An asparagine in a loop just beyond a helix is the landmark of this site on the sulfur carrier protein ThiS from Acididesulfobacter. The site also takes in that helix and a strand bearing two phenylalanines.

Target sequence: MIIYVNDKEFNFNENLTLLQLVETLNLNVKSTAAAVNKEIIPKAKYSEFILKDKDRLDLVTIAPGG

Starting nanobody: QVQLVESGGGLVQAGGSLRLSCAASGITFSTNNMAWYRQDPGKQRALVARISTRGIMMYDDSVKGRFTISRDNAKNTVHLQMNSLKPEDTAVYYCNANDPDHDEDYWGQGTQVTVSS

Modelled complex:
């Protein structure tokens, strides 16, 4: 499965959910915001959002306001 | 105490194979993503391969098709099978354990891989 994250190609051995992708990249889910094919995905949906081959993700790190 | 102990490095001719092993203790192995990184002199460590707790694997493009990462949760080990080795694969290889839920990041001391032409 090929996924593009911030325009960089990643290849995974199997299908995965958005949650699984974020975790496999060693990212903290609580501090991550994600869009898939330019649609923002709420964190509550990460575990059920099944990624498709060649999906385009935008991941950003979010810091809480001070 | 957390310990990650690498083995299996050494000198090999181009086209040859090596199998790196990493034995982990002092961690909950099943909750850690496991990975191999390499470090070239004067450079930062770079990801070679990672295997998640669920067995999802990712590889650097330069090793895809030649290297295979695997884990054995019963033995608390991770392996890197390195086939079709090239001189550019020469580096120190480090075992890494990361638990995203606990901000844990552990490293071994490294094992030297040297590929001669």
């Amino acid at each position: 499965m090929i996924i593009y994250v911030n325009d960089k190609e990643f290849n995974f051995n199997e299908n995965l959910t958005l949650l699984q992708l974020v975790e496999t990249l060693n990212l903290n889910v609580k501090s991550t915001a994600a869009a898939v094919n330019k649609e923002i995905i709420p964190k509550a949906k990460y575990s059920e959002f099944i990624l498709k081959d060649k999906d385009r993700l935008d991941l950003v790190t979010i810091a809480p306001g001070g | 105490q957390v310990q990650l102990v690498e083995s299996g490095g050494g000198l090999v001719q181009a086209g040859g194979s090596l199998r790196l092993s990493c034995a982990a203790s002092g961690i909950t192995f099943s909750t850690n993503n496991m990975a191999w990184y390499r470090q070239d002199p004067g450079k930062q460590r770079a990801l070679v391969a990672r295997i998640s707790t669920r067995g999802i694997m990712m590889y650097d493009d330069s090793v895809k098709g030649r290297f295979t990462i695997s884990r054995d949760n019963a033995k608390n080990t991770v392996h890197l099978q390195m086939n079709s080795l090239k001189p550019e694969d020469t580096a120190v290889y480090y075992c890494n354990a990361n638990d995203p839920d606990h901000d844990e990041d552990y490293w071994g001391q490294g094992t030297q891989v040297t590929v001669s032409s």

All structures and binding outcomes here come from computation, and none has been measured. Numbering is sequential along each chain, not by antibody convention. Each mutant is compared with its parent, the best design so far.

## Mutant 1

Problem: What does S52K do in the binder's CDR2?

Solution: S52K greatly underperforms in silico. Ser52 rests against target Thr24, whereas the mutant cannot be placed reliably. Lysine may be too long to fit beside the helix.

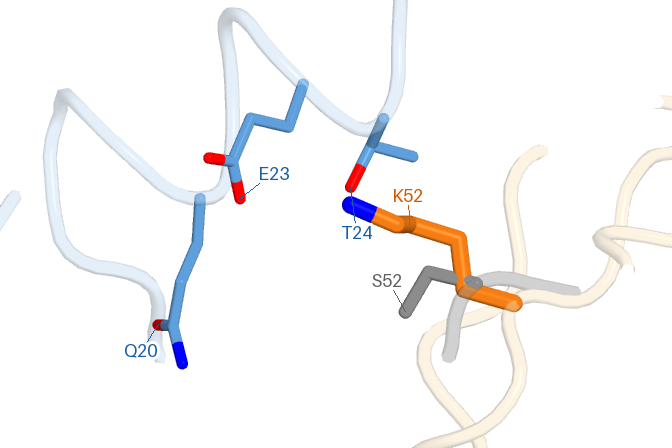
S52K, with the old side chain gray, the new one orange, and target Gln20, Glu23 and Thr24 blue. Here and below, any dashes link polar atoms that lie close in one sampled model; the discussion ignores those that don't recur across predictions.

## Mutant 2

Problem: How does the CDR2 swap R50Y fare?

Solution: R50Y underperforms by a wide margin. Arg50 hydrogen-bonds to the backbone of target Thr24 and lies against Asn26. Tyrosine yields no dependable pose, perhaps because the helix end favors a flexible, positive donor.

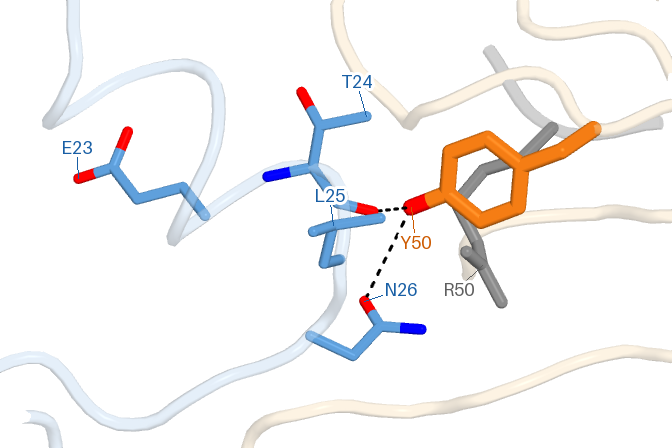
R50Y beside target Glu23, Thr24, Leu25 and Asn26.

## Mutant 3

Problem: What happens when I56L moves a side-chain branch in CDR2?

Solution: I56L underperforms the parent. Ile56 nestles among target Phe12, Glu14, Leu16 and Gln20, while leucine leaves the docking uncertain. Shape seems to matter beyond hydrophobicity.

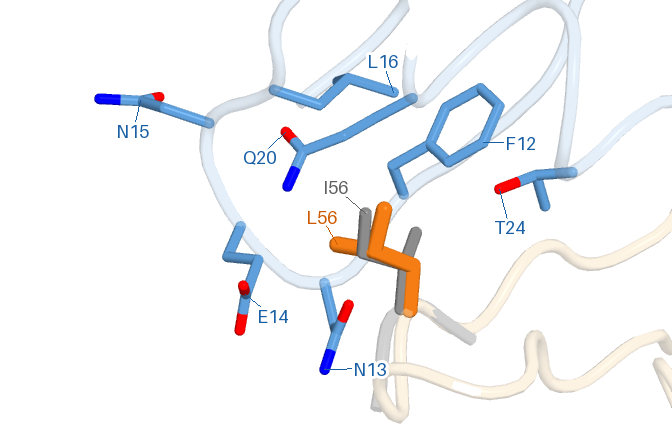
I56L among target Phe12, Glu14, Leu16 and Gln20.

## Mutant 4

Problem: What follows from N96S in CDR3?

Solution: In silico, N96S underperforms. Asn96 grazes target Asn26, and serine makes no lasting contact. Binder Asp61 and Lys64 gain hydrogen bonds to target Asn11, but binder Arg54 and Ile56 lose touch with target Gln20 and Leu16, respectively, suggesting a shifted interface.

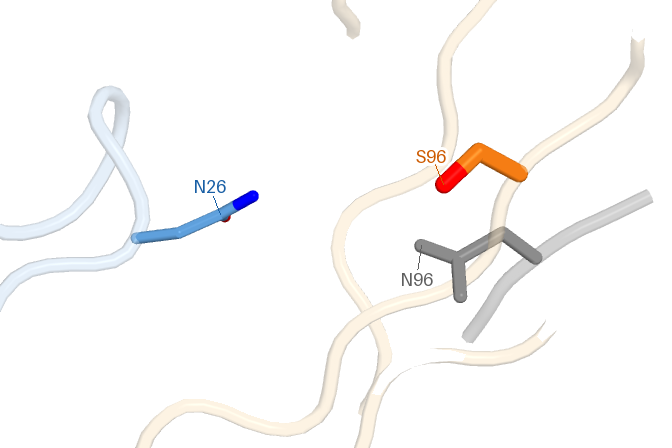
N96S near target Asn26.

## Mutant 5

Problem: How does I56H+M58Y, putting two rings into CDR2, compare?

Solution: I56H+M58Y underperforms heavily, with no trustworthy pose. Ile56 and Met58 both touch target Phe12, and Met58 also reaches target Phe10, Thr24 and Leu25. Polar rings may fit this largely hydrophobic patch poorly, though neither swap is isolated.

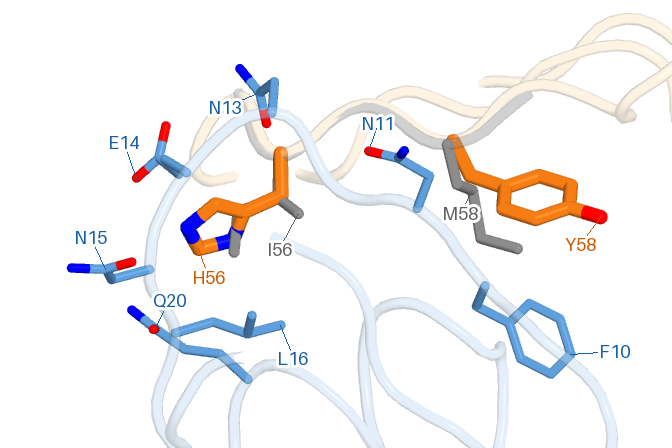
I56H+M58Y laid onto the parent's pose, near target Phe10, Asn13, Leu16 and Gln20.

## Mutant 6

Problem: What does N96S+P100D do in CDR3?

Solution: N96S+P100D underperforms, and its placement is unclear. In the parent, Asn96 brushes target Asn26, and Pro100 skims target Glu23, Leu27 and Asn28. N96S already underperforms alone, so aspartate's share is unknown.

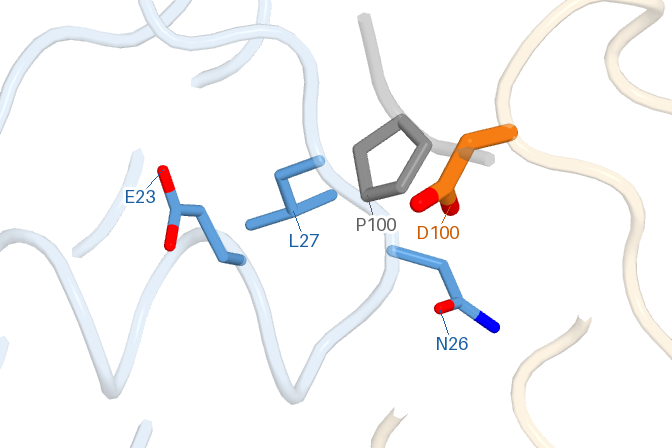
P100D near target Glu23, Asn26 and Leu27.

## Mutant 7

Problem: What comes of replacing two CDR2 arginines with R50E+R54A?

Solution: R50E+R54A greatly underperforms in silico. Arg50's bond to target Thr24 and Arg54's contact with target Gln20 give way to an unsettled pose. Glutamate cannot donate that hydrogen bond, although either swap could contribute.

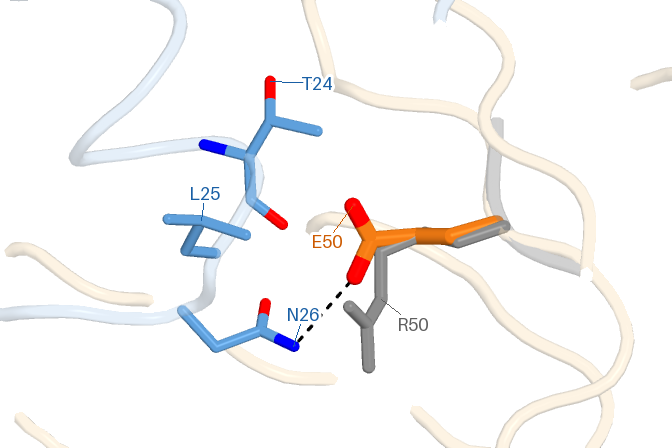
R50E beside target Thr24, Leu25 and Asn26.

## Mutant 8

Problem: How does N98D, an amide-to-acid swap in CDR3, fare?

Solution: N98D underperforms. Asn98 lies against target Asn26, but aspartate gives no reliable complex. Their shapes are similar, so the new charge or the lost amide is probably responsible.

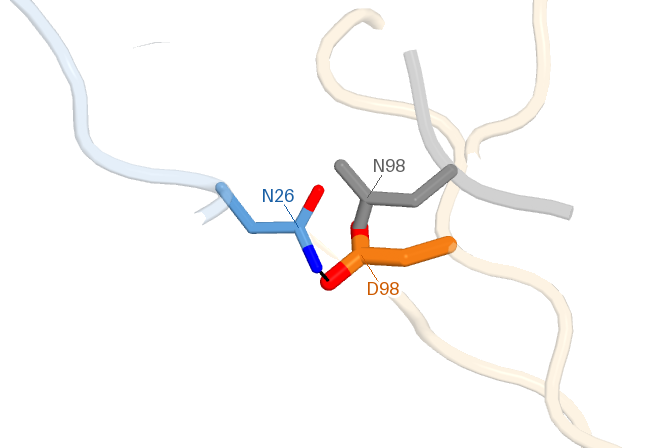
N98D beside target Asn26.

## Mutant 9

Problem: What does M57E, adding an acid to CDR2, do?

Solution: M57E outperforms in silico and becomes the parent. Both residues touch target Asn13 and hydrogen-bond to it through their backbone. Elsewhere, binder Asp60 gains a salt bridge with target Lys8, while binder Arg54 leaves target Gln20. The unchanged local contacts do not explain the gain.

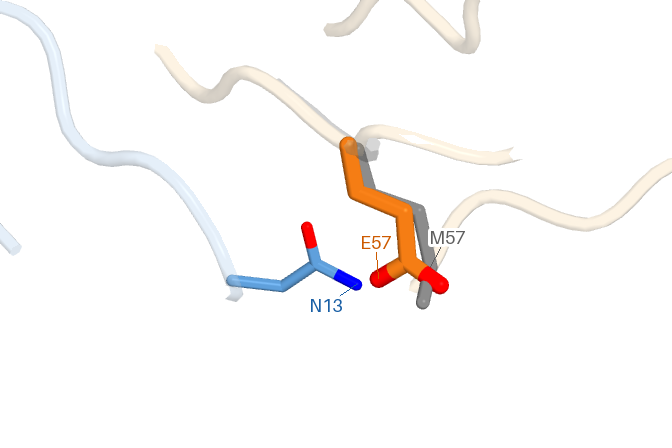
M57E beside target Asn13.

## Mutant 10

Problem: How does R50K+P100F, spanning CDR2 and CDR3, compare?

Solution: R50K+P100F roughly matches the parent and is not kept. Lys50 preserves the bond to target Thr24's backbone, leaning on that residue instead of Asn26. Phe100 meets target Asn28, where proline meets Asn26 and Leu27. Lysine seems a workable substitute, though the swaps could offset each other.

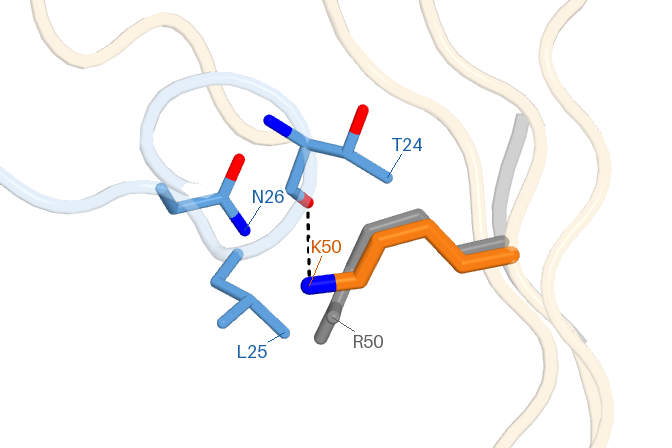
R50K beside target Thr24, Leu25 and Asn26.

## Mutant 11

Problem: What happens with M58L+D101Y, also spanning CDR2 and CDR3?

Solution: M58L+D101Y outperforms the parent, and both swaps are carried forward. Leu58 keeps target Phe10 and Phe12, trading Thr24 and Leu25 for Asn11. Asp101 only grazes target Asn28, whereas Tyr101 lies against Asn28 and Glu23 and hydrogen-bonds to the latter. Binder Asp60 and Asp61 lose contact with target Lys8 and Glu9, respectively. Tyrosine plausibly suits the acidic Glu23 better than aspartate does, but neither swap can be credited alone.

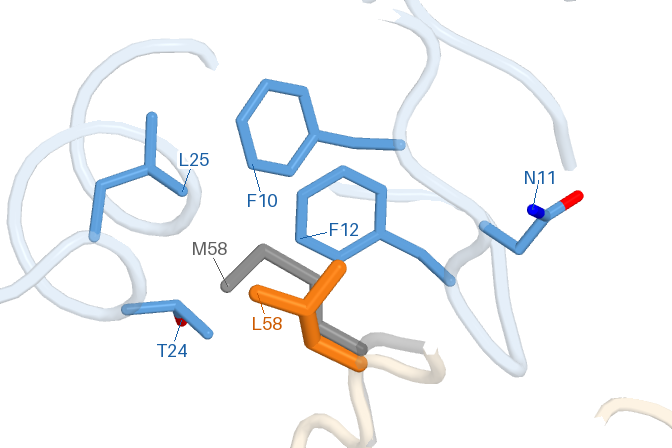
M58L among target Phe10, Asn11, Phe12, Thr24 and Leu25.

## Mutant 12

Problem: What is the effect of P100K+Y101L in CDR3?

Solution: P100K+Y101L underperforms in silico. Pro100 rests on target Asn26, Leu27 and Asn28; lysine instead touches Glu23 and bonds to the Glu23 and Leu27 backbones. Binder Leu101 keeps none of tyrosine's contacts, a loss that may outweigh those new bonds.

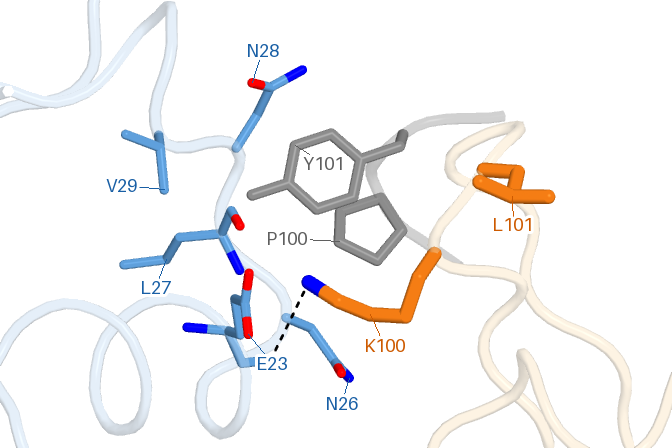
P100K+Y101L near target Glu23, Asn26, Leu27 and Asn28.

## Mutant 13

Problem: How does P100F fare alone?

Solution: By itself, P100F underperforms. Phe100 keeps target Asn26 and Leu27 but exchanges Asn28 for Glu23. Binder Tyr101 gains a backbone hydrogen bond to target Asn28 yet stops nestling against Glu23 and Asn28, suggesting that the new ring displaces its neighbor.

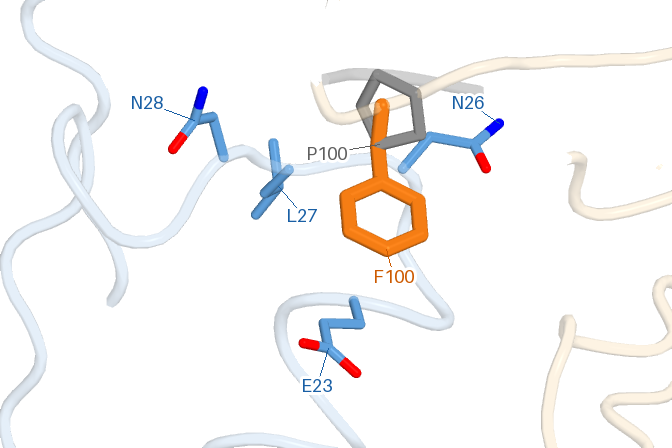
P100F beside target Glu23, Asn26, Leu27 and Asn28.

## Mutant 14

Problem: What does removing a CDR2 ring with Y59V do?

Solution: Y59V performs about level with the parent, which stays. Tyrosine and valine make the same backbone-to-backbone hydrogen bond with target Asn11, so the side chain appears secondary.

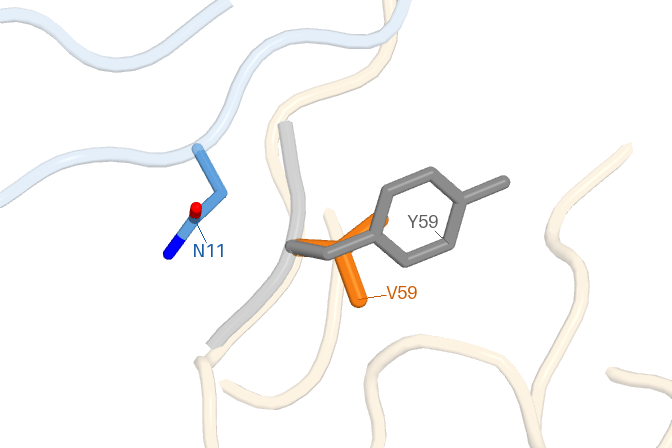
Y59V beside target Asn11.

## Mutant 15

Problem: What follows from L58G in CDR2?

Solution: L58G underperforms severely. Leu58 covers target Phe10, Asn11 and Phe12, while glycine leaves no convincing pose. Lost hydrophobic contact and a looser backbone are both plausible causes.

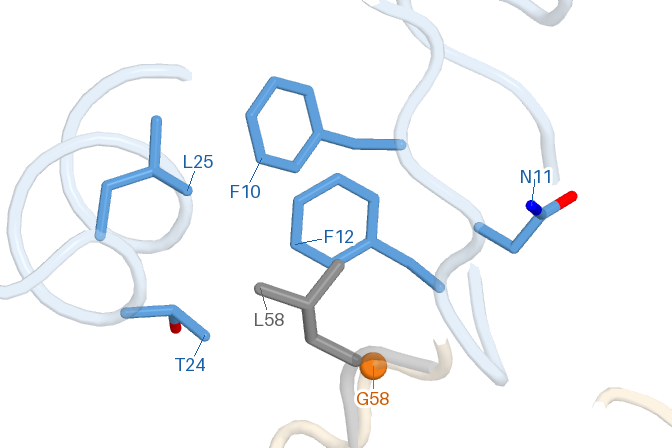
L58G laid onto the parent's pose, near target Phe10, Asn11 and Phe12.

## Mutant 16

Problem: How does L58V compare at the same position?

Solution: L58V underperforms the parent. Valine retains target Phe10 and Phe12 and trades Asn11 for Thr24, while binder Glu57 gains a hydrogen bond to target Asn13. The shorter side chain may cover the rings less fully.

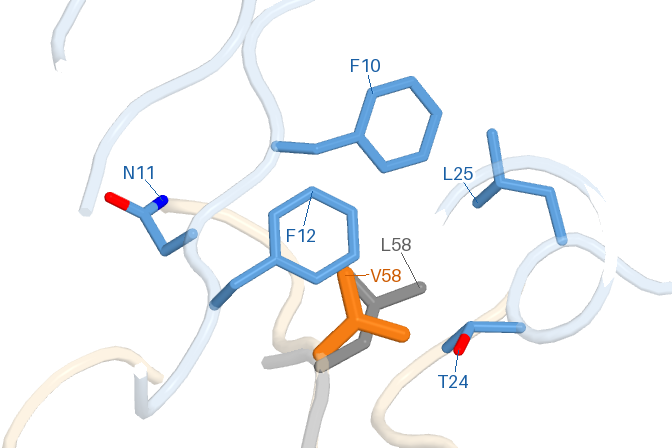
L58V among target Phe10, Asn11, Phe12 and Thr24.

## Mutant 17

Problem: What happens when R50N puts an amide into CDR2?

Solution: In silico, R50N underperforms by far. Asn50 scarcely reaches target Thr24 and Asn26, losing arginine's hydrogen bond, and binder Arg54 loses the parent's salt bridge with target Glu23. Asparagine is probably too short, and it lacks the charge.

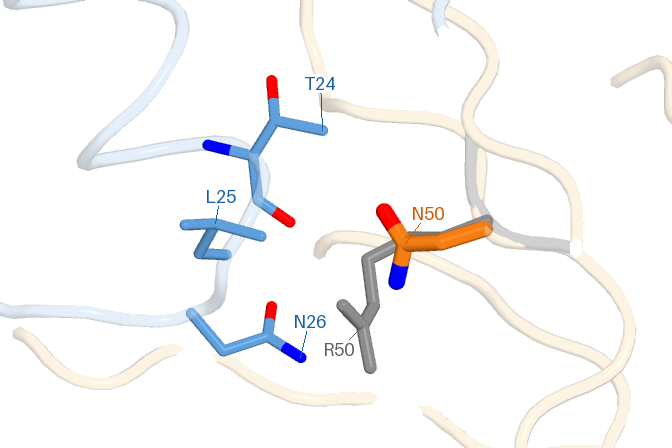
R50N near target Thr24, Leu25 and Asn26.

## Mutant 18

Problem: What does the hydrophobic swap R50L do?

Solution: R50L greatly underperforms, with no credible placement. Leucine's side chain cannot reproduce arginine's hydrogen bond to target Thr24, and nonpolar contact apparently does not compensate.

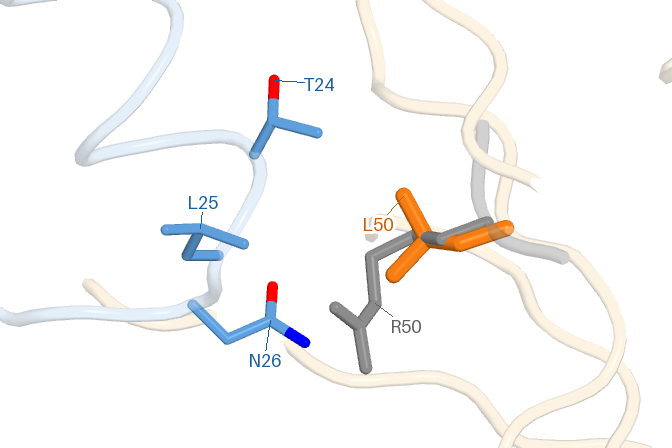
R50L near target Thr24, Leu25 and Asn26.

## The resulting design

The best design is M57E+M58L+D101Y. It far outperforms the starting nanobody in silico, and its interface is predicted with moderate confidence.

Final sequence: QVQLVESGGGLVQAGGSLRLSCAASGITFSTNNMAWYRQDPGKQRALVARISTRGIELYDDSVKGRFTISRDNAKNTVHLQMNSLKPEDTAVYYCNANDPYHDEDYWGQGTQVTVSS

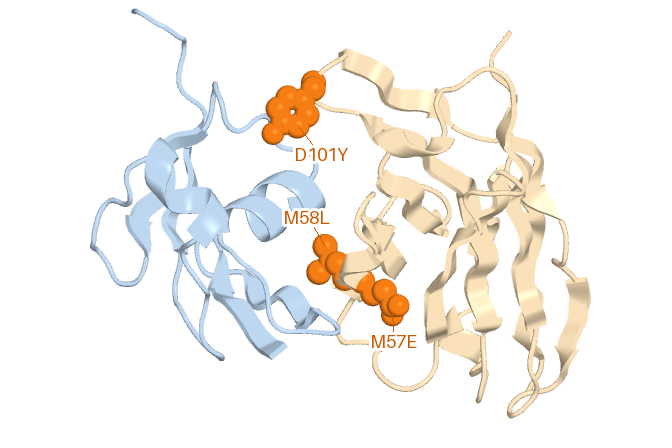
The final complex, with the target pale blue, the binder pale orange, and the M57E+M58L+D101Y side chains as orange spheres.

## What this target wants

At the target's helix end, the predictions favor a long, positive donor at binder position 50, reaching the backbone of target Thr24. Arginine fits, and lysine may serve. Nearby they favor small Ser52 and neutral Asn96 and Asn98 on the binder. Binder Asn33, never swapped, hydrogen-bonds to target Glu23 and Asn26.

Over the target's phenylalanines, the predictions favor aliphatic side chains: isoleucine at binder position 56 and leucine at 58. Binder positions 57 and 59 pair with target Asn13 and Asn11 through the backbone and allow some variation, with glutamate preferred to methionine at 57. In CDR3, Pro100 fits the target's loop and Tyr101 reaches target Glu23, though tyrosine's gain is seen only together with Leu58.

The predictions argue against uncharged or acidic residues at binder position 50, lysine at 52, leucine at 56, smaller side chains at 58, serine at 96, aspartate at 98, and phenylalanine at 100 beside Tyr101.